# Nanobody substitutions against an Actinomycetes HEAT repeat protein

The target is a HEAT repeat domain-containing protein from Actinomycetes.

Target sequence: MALGELGRSPDYRDRADAGHGLAGFAELQTAVGPLLGLVLDPDDTFVTRRTAEALLRRKDRVGLTVVASALAVAESHHSAWIHTAIVDVFSVFSDDRDHAIQLCEEMSRGADDRVALGARQLQEILAEIDPVLHPA

Starting nanobody, numbered sequentially along the chain: QVQLVESGGGMVQPGGSLRLSCAASGFTGEILGSSWVRRAPGKGPEWVSDIYEYDGSTYYADSVKGRFTISRDNAKNTLYLQMNSLKPEDTALYYCVKRFFDGRRTDNSWGQGTQVTVSS

The predicted pose of the binder on its target:
């Protein structure tokens, strides 16, 4: 797949573009491994940030599952940029933040221990967000 | 605590333009970004636009996309909203919001609002 080849480029800008593009296909099994690798990119945290943000902007369980899986094993430099992406994506609308919290609660009760651990970490981050807009 | 003062509102005819400003005063911590939110008579708050500090990316509500432009001047600590092709449904009190992040929690500061009225 052309996005998979772009994700292995020595150029961080190409890898960030691949992360952005692959996030739209995150429900495909073949995209999950490459996406995890890009969220945890060993060479450049810009790739981490752009890939994590694209996954989070899906605002669904699929994107959150990949980010949770990454967060569960992330070292501090990756987790800091994933944290900032979470805050940026969920800081405006309370409906989005609350829905994400509900999904993380469900994921934390699932059978996949890595996802469950990351979901709890995601939930902790989301709980500290005070969105700009609250439902009337 | 940051204080935010909106200005530039007023009365315009349909198709007209206005530029809103939001001047910040006081110490500001780490900024996530800034929002414009509006409240039409008898309605709840409606998100209009965001600009993100991280990469300068901008986002717009569908109802204003192509007509409104959010921008900032960090040297003057001022946020702008350029509003073109104004319609009667744009009539509202317009607020600026600064969004902050301290590494753990977010916080928001709101201005008092500036009135925009679009009518013939």
């Amino acid at each position: 797949m052309a996005l998979g080849e772009l994700g292995r480029s020595p150029d961080y800008r190409d890898r960030a573009d691949a992360g952005h593009g692959l996030a739209g296909f995150a429900e495909l099994q073949t995209a999950v491994g490459p996406l995890l690798g890009l969220v945890l990119d060993p060479d450049d945290t810009f790739v981490t940030r752009r890939t994590a943000e694209a996954l989070l902007r899906r605002k669904d369980r699929v994107g959150l599952t990949v980010v949770a899986s990454a967060l569960a094993v992330a070292e501090s430099h990756h987790s800091a940029w994933i944290h900032t992406a979470i805050v940026d994506v969920f800081s405006v609308f309370s409906d989005d933040r609350d829905h994400a919290i509900q999904l993380c609660e469900e994921m934390s009760r699932g059978a996949d221990d890595r996802v469950a651990l990351g979901a709890r970490q995601l939930q902790e981050i989301l709980a500290e967000i005070d969105p700009v807009l609250h439902p009337a | 605590q940051v204080q935010l003062v909106e200005s530039g509102g007023g009365m315009v005819q349909p198709g007209g333009s206005l530029r809103l400003s939001c001047a910040a005063s006081g110490f500001t911590g780490e900024i996530l970004g800034s929002s414009w939110v509006r409240r039409a008579p008898g309605k709840g708050p409606e998100w209009v636009s965001d600009i993100y500090e991280y990469d300068g990316s901008t986002y717009y509500a569908d109802s204003v996309k192509g007509r409104f432009t959010i921008s900032r001047d960090n040297a003057k600590n001022t946020l702008y909203l350029q509003m073109n092709s104004l319609k009667p449904e744009d009539t509202a009190l317009y607020y600026c919001v600064k969004r902050f992040f301290d590494g753990r929690r977010t916080d928001n500061s709101w201005g008092q609002g500036t009135q925009v009225t679009v009518s013939s």

All structures and outcomes described here are computed predictions, and none has been checked by experiment.

## Asn108→Ser

Asn108→Ser in CDR3 is predicted to impair binding severely relative to the starting design, the initial reference. Asn108 hydrogen-bonds to the backbone of target Asp130 and rests against Val132. The variant cannot be placed reliably, but serine may be too short to fit this target loop.

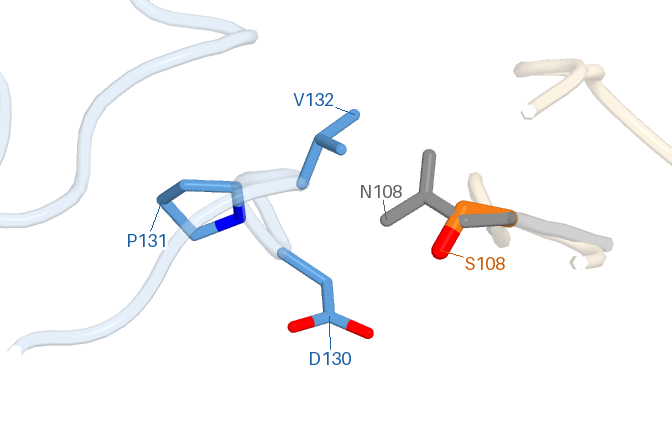
Asn108→Ser overlaid on the reference pose near target Asp130, Pro131 and Val132, with the old side chain gray, the new one orange and target residues blue. Here and below, any dashes link polar atoms that lie close in one sampled model; the description keeps to bonds found in a majority of the models.

## Arg99→Tyr

With Arg99→Tyr in CDR3, the modelled interaction gets much weaker. Arginine hydrogen-bonds to target Ser91 and lies against Val92 and Val132. A rigid ring probably cannot reproduce that combination of flexible stem and charged tip, although the variant's pose is uncertain.

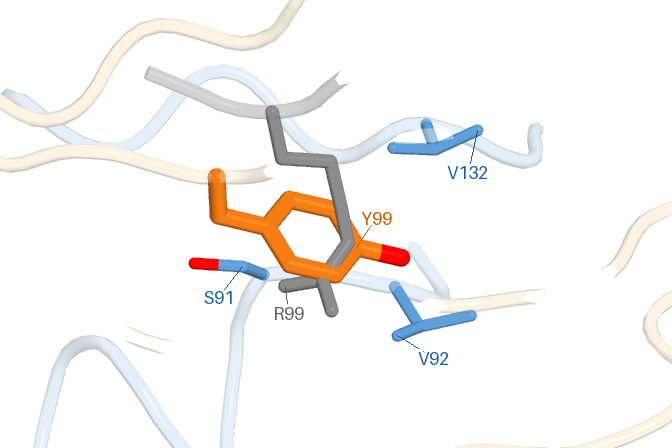
Arg99→Tyr beside target Ser91, Val92 and Val132.

## Arg99→Leu + Phe101→Arg

The predicted effect of Arg99→Leu + Phe101→Arg, both in CDR3, is strongly negative. Leucine cannot make arginine's hydrogen bond to target Ser91, and position 101 acquires a charge where its ring meets target His83 and Val87. No dependable pose emerges, and either substitution could be responsible.

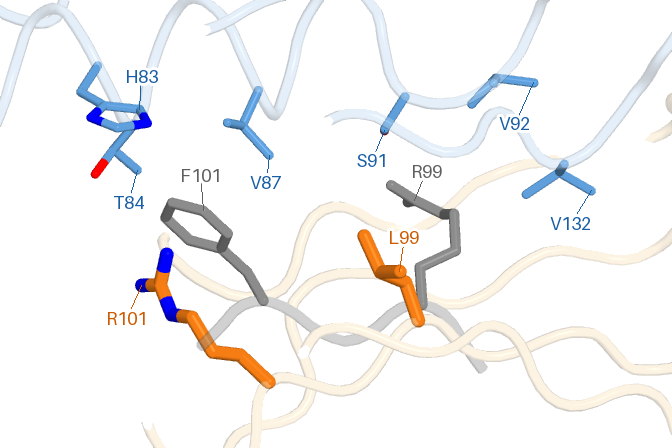
Arg99→Leu + Phe101→Arg overlaid on the reference pose near target His83, Val87, Ser91 and Val92.

## Asp55→Thr

Asp55→Thr in CDR2 is predicted to improve binding. Aspartate has no stable partner, whereas threonine touches and hydrogen-bonds to target Glu53. Removing a negative charge near that glutamate may also help.

Elsewhere, binder Leu32 gains contact with target Asp88, and binder Tyr52 with target Glu53 and Val89, while binder Asn108 loses its hydrogen bond to target Asp130. This design becomes the reference.

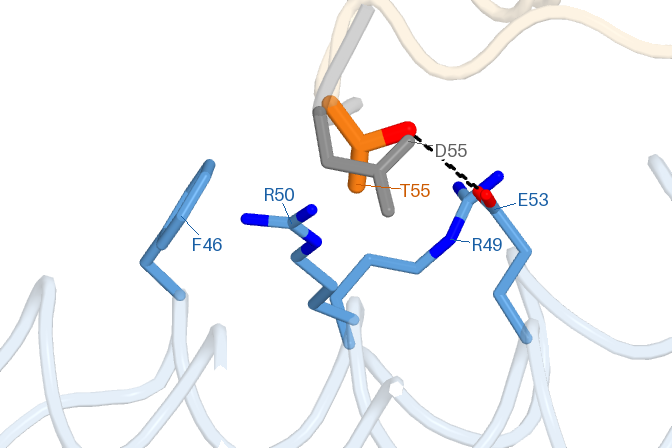
Asp55→Thr, with the earlier binder overlaid on the new pose, near target Phe46, Arg49, Arg50 and Glu53.

## Tyr54→Pro

Tyr54→Pro in CDR2 has a large negative predicted effect. The tyrosine sits against target Phe46, Arg49 and Trp81. Proline may distort the loop as well as give up surface, but the variant's placement is too uncertain to tell.

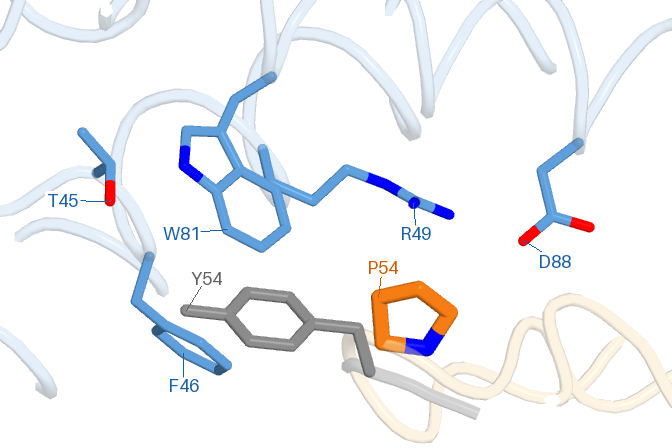
Tyr54→Pro overlaid on the reference pose near target Phe46, Arg49 and Trp81.

## Tyr52→Trp

The modelled interaction becomes far weaker with Tyr52→Trp in CDR2. Tyr52 fits among target Glu53, Arg57, Asp88 and Val89 and hydrogen-bonds to Arg57. Tryptophan is bulkier and lacks the hydroxyl, which may explain why no convincing arrangement is found.

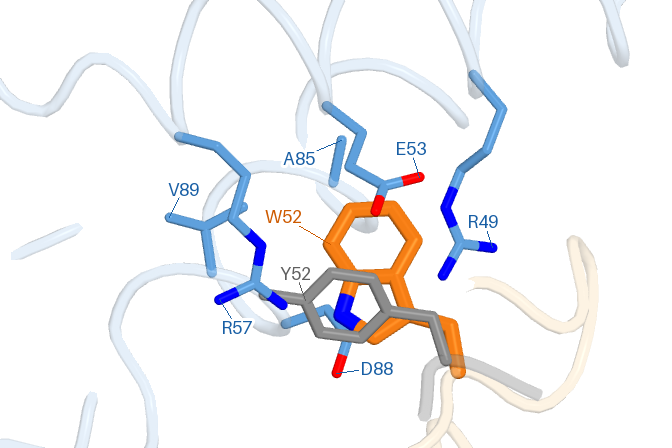
Tyr52→Trp among target Glu53, Arg57, Asp88 and Val89.

## Gly33→Lys + Asn108→Ile

Together, Gly33→Lys + Asn108→Ile are predicted to impair binding greatly. Gly33 in CDR1 only grazes target Asp88, and Asn108 contacts target Val132. Lysine may lack room, or branched isoleucine may fit poorly, but the new contacts are unresolved and the effects cannot be separated.

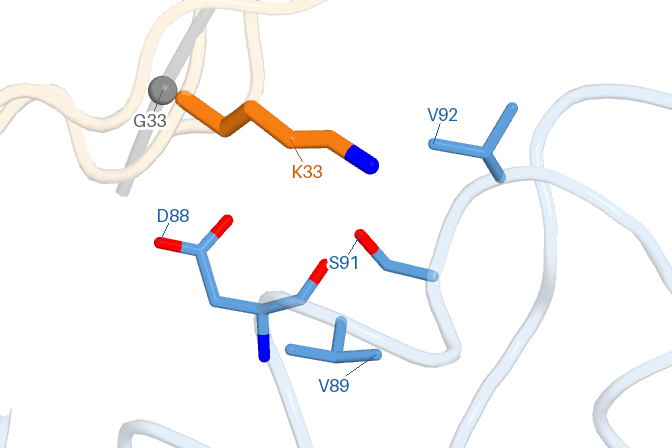
Gly33→Lys overlaid on the reference pose near target Asp88, Val89, Ser91 and Val92.

## Tyr52→Leu

For Tyr52→Leu, the predicted effect is sharply negative. Leucine still touches target Asp88 but loses Glu53, Val89 and Arg57, hydrogen bond included, which suggests that the site needs tyrosine's reach and polar tip. Binder Leu32, Arg99 and Trp110 also lose packing against target Asp88, Ser91 and Leu133, respectively, although binder Asn108 regains its bond to target Asp130.

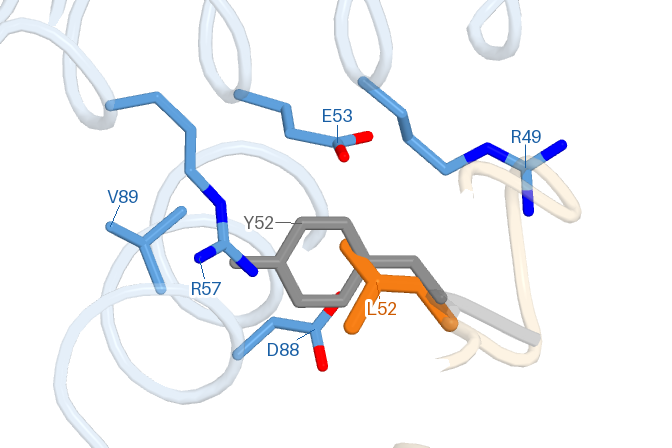
Tyr52→Leu with target Glu53, Arg57, Asp88 and Val89.

## Thr55→Tyr

Thr55→Tyr makes the modelled interaction much weaker. Threonine hydrogen-bonds to target Glu53, while the tyrosine variant has no trustworthy pose. Both carry a hydroxyl, so the likely problem is the ring, which adds bulk and moves that group outward.

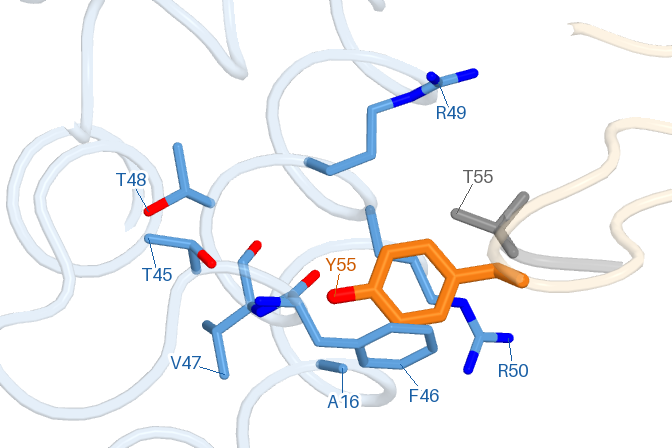
Thr55→Tyr overlaid on the reference pose near target Phe46, Arg49 and Arg50.

## Arg99→Val

Binding is predicted to be severely impaired by Arg99→Val. In this reference, arginine forms a salt bridge with target Asp88 besides engaging Ser91, Val92 and Val132. Valine's contacts cannot be assigned, but a short, nonpolar side chain is unlikely to span these partners.

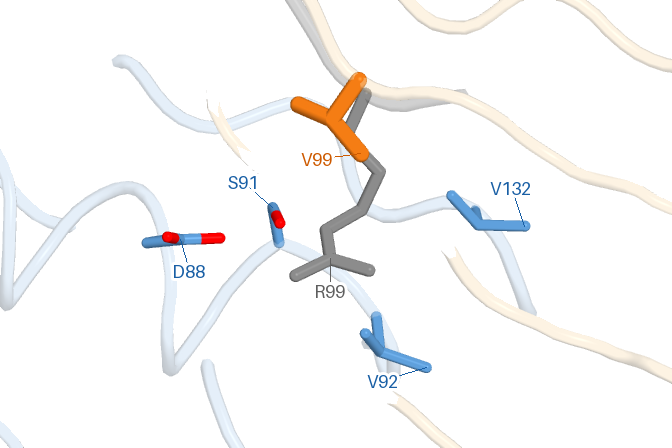
Arg99→Val overlaid on the reference pose near target Asp88, Ser91, Val92 and Val132.

## Tyr54→Asn

The predicted effect of Tyr54→Asn is strongly negative. A small polar amide replaces the ring that meets target Phe46, Arg49 and Trp81, leaving the complex poorly defined. This partly aromatic patch probably prefers a more hydrophobic partner.

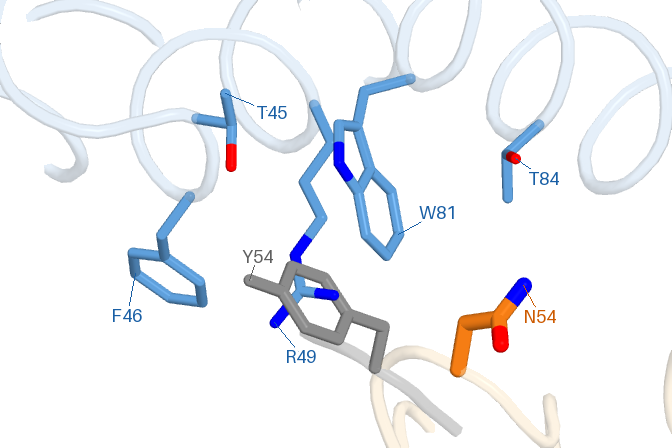
Tyr54→Asn beside target Phe46, Arg49 and Trp81.

## Glu30→Ile + Tyr59→Phe

With Glu30→Ile + Tyr59→Phe, the modelled interaction gets stronger. Position 30 in CDR1 has no persistent target contact before or after. In CDR2, Phe59 stays against target Arg57 but gives up tyrosine's hydrogen bond to Glu53.

Binder Asn108 recovers its bond to the target Asp130 backbone, while binder Val37, Arg99 and Phe101 lose some packing. These contacts do not clearly explain the gain, and neither substitution can be credited alone. Both carry forward in the new reference.

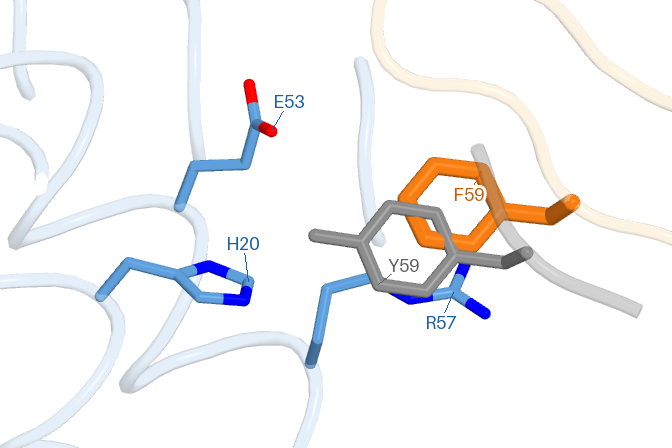
Tyr59→Phe near target His20, Glu53 and Arg57.

## Leu32→Phe

Leu32→Phe in CDR1 has a positive predicted effect. Leucine contacts target Val87, and the larger ring also reaches Ser91, plausibly covering the end of that helix more fully.

Binder Val37 and Phe101 regain contact with target Leu133 and Val87, respectively. Binder Tyr52 gains a hydrogen bond to the target Asp88 backbone but loses Val89, and binder Thr55 lets go of target Glu53, so that hydrogen bond appears dispensable. This design is now the reference.

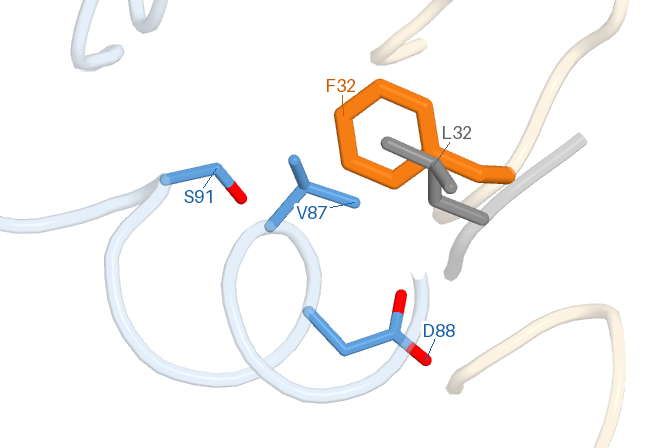
Leu32→Phe beside target Val87, Asp88 and Ser91.

## Tyr52→Leu + Arg99→Tyr

Tyr52→Leu + Arg99→Tyr is predicted to impair binding heavily. It replaces side chains that hydrogen-bond to target Arg57, Asp88 and Ser91, and yields no reliable binding mode. The result agrees with each substitution's effect alone on earlier references.

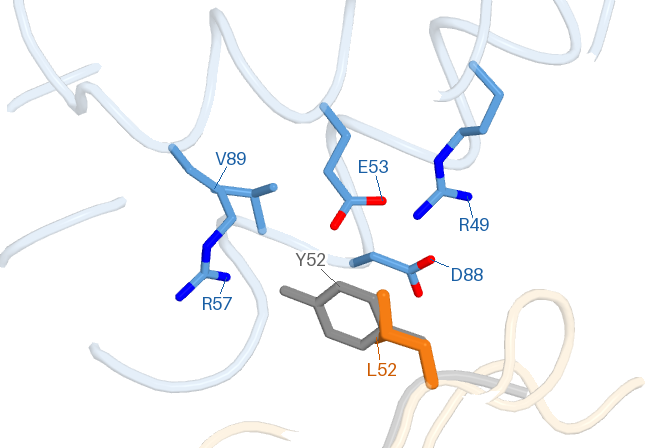
Tyr52→Leu overlaid on the reference pose near target Glu53, Arg57 and Asp88.

## Tyr54→Val

Tyr54→Val leaves predicted binding about the same. Tyrosine here meets target Trp81 and Thr84. Valine keeps only Trp81, and binder Thr106 loses contact with target Val87. Alongside proline and asparagine, tried on an earlier reference, this suggests that hydrophobic contact suffices if the backbone is not constrained. The reference keeps Tyr54.

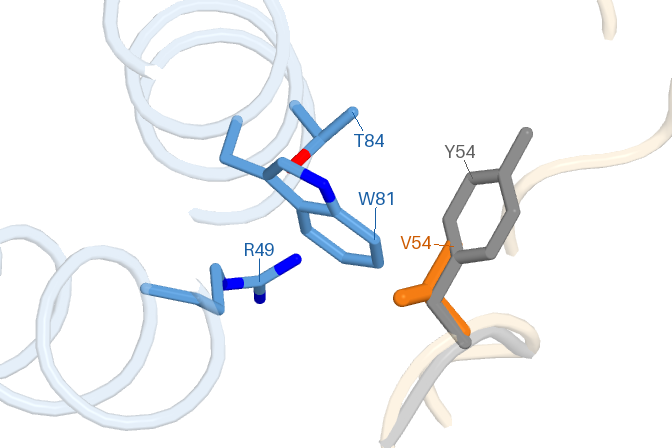
Tyr54→Val near target Arg49, Trp81 and Thr84.

## Tyr52→Arg

The modelled interaction gets far weaker with Tyr52→Arg. Arginine preserves the contacts with target Asp88 and forms a salt bridge with Glu53, but puts a positive charge beside target Arg57, tyrosine's hydrogen-bond partner. That repulsion and the lost bond probably outweigh the new ion pair.

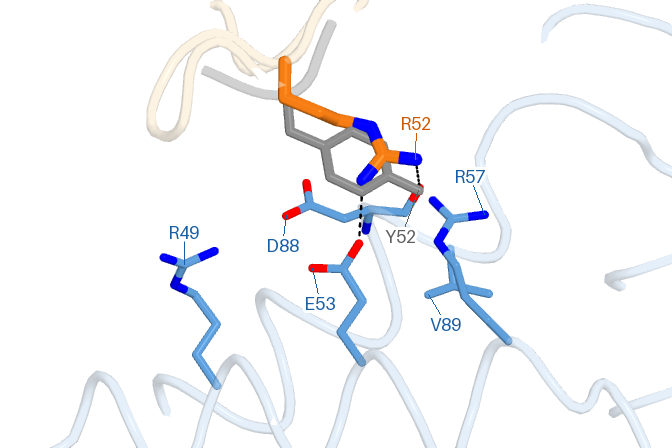
Tyr52→Arg among target Glu53, Arg57 and Asp88.

## Ser35→Thr + Phe101→Tyr

The predicted effect of Ser35→Thr + Phe101→Tyr is roughly neutral. Either residue at CDR1 position 35 just brushes target Val92, and either ring at 101 meets target Val87. Binder Arg105 loses its salt bridge to target Glu128, and binder Thr106 its contact with Val87, without evident net cost. Neither substitution is kept.

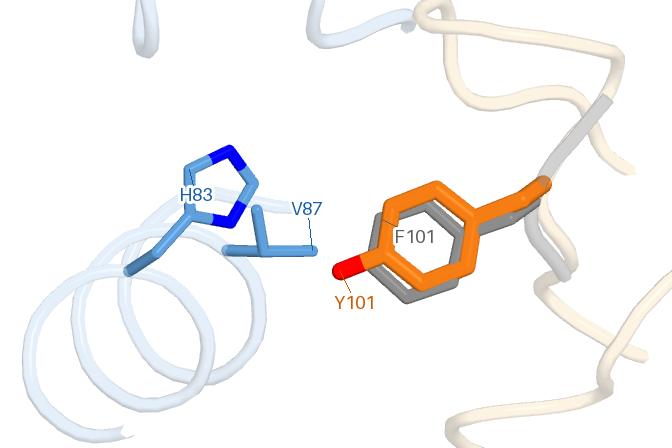
Phe101→Tyr beside target His83 and Val87.

## Arg105→Asn

Arg105→Asn in CDR3 leaves the modelled interaction essentially unchanged. Arginine lies along target Glu128 and forms a salt bridge with it, whereas asparagine makes only glancing contact. The ion pair may barely repay the cost of shedding water. The reference retains Arg105.

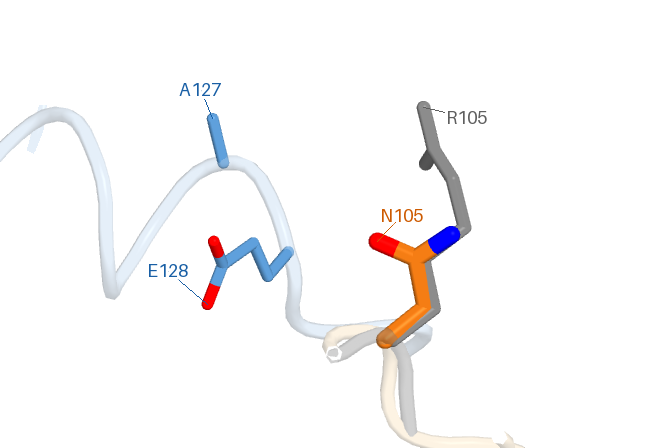
Arg105→Asn near target Ala127 and Glu128.

## Glu30→Ile + Leu32→Phe + Asp55→Thr + Tyr59→Phe

The best design overall carries these substitutions. Its interface is modelled with confidence, and its predicted binding is far better than that of the start.

Final sequence: QVQLVESGGGMVQPGGSLRLSCAASGFTGIIFGSSWVRRAPGKGPEWVSDIYEYTGSTFYADSVKGRFTISRDNAKNTLYLQMNSLKPEDTALYYCVKRFFDGRRTDNSWGQGTQVTVSS

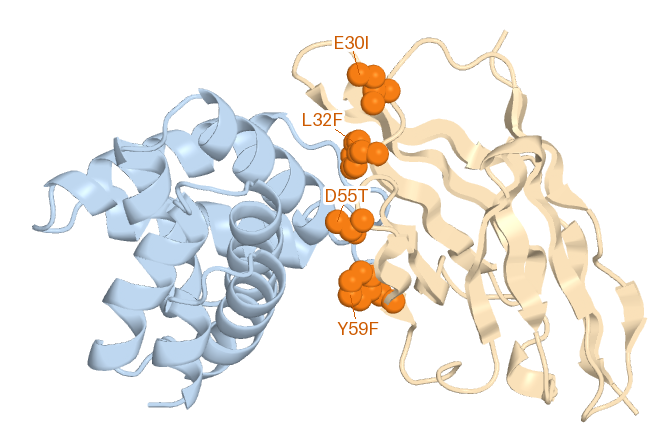
The whole final complex, with the target pale blue, the binder pale orange and side chains that differ from the start as orange spheres.

## What this target wants from a binder

The predictions favor Tyr52 and Arg99 as the binder's anchors. Tyr52 suits the mixed charges of target Glu53, Arg57 and Asp88, while Arg99 links target Ser91 and Val92 with Val132. Every replacement tried at either position is strongly disfavored. Binder Asn108 also looks worth keeping against the target loop from Asp130 to Val132.

Around these, the predictions favor phenylalanine at binder position 32, a small neutral residue such as threonine at 55, and tyrosine or valine at 54, facing target Trp81. Ile30 and Phe59 are supported only as a pair. Binder framework residues Val37, Pro45, Trp47 and Trp110 cover hydrophobic target Val92, Phe93, Val132 and Leu133, and binder Thr106 hydrogen-bonds to the target backbone, though no design varies them.

The models tolerate Arg105→Asn and Ser35→Thr + Phe101→Tyr. They argue against proline or asparagine at 54, aspartate or a bulky ring at 55, serine at 108, and a positive charge at 52 beside target Arg57, even when it brings a salt bridge.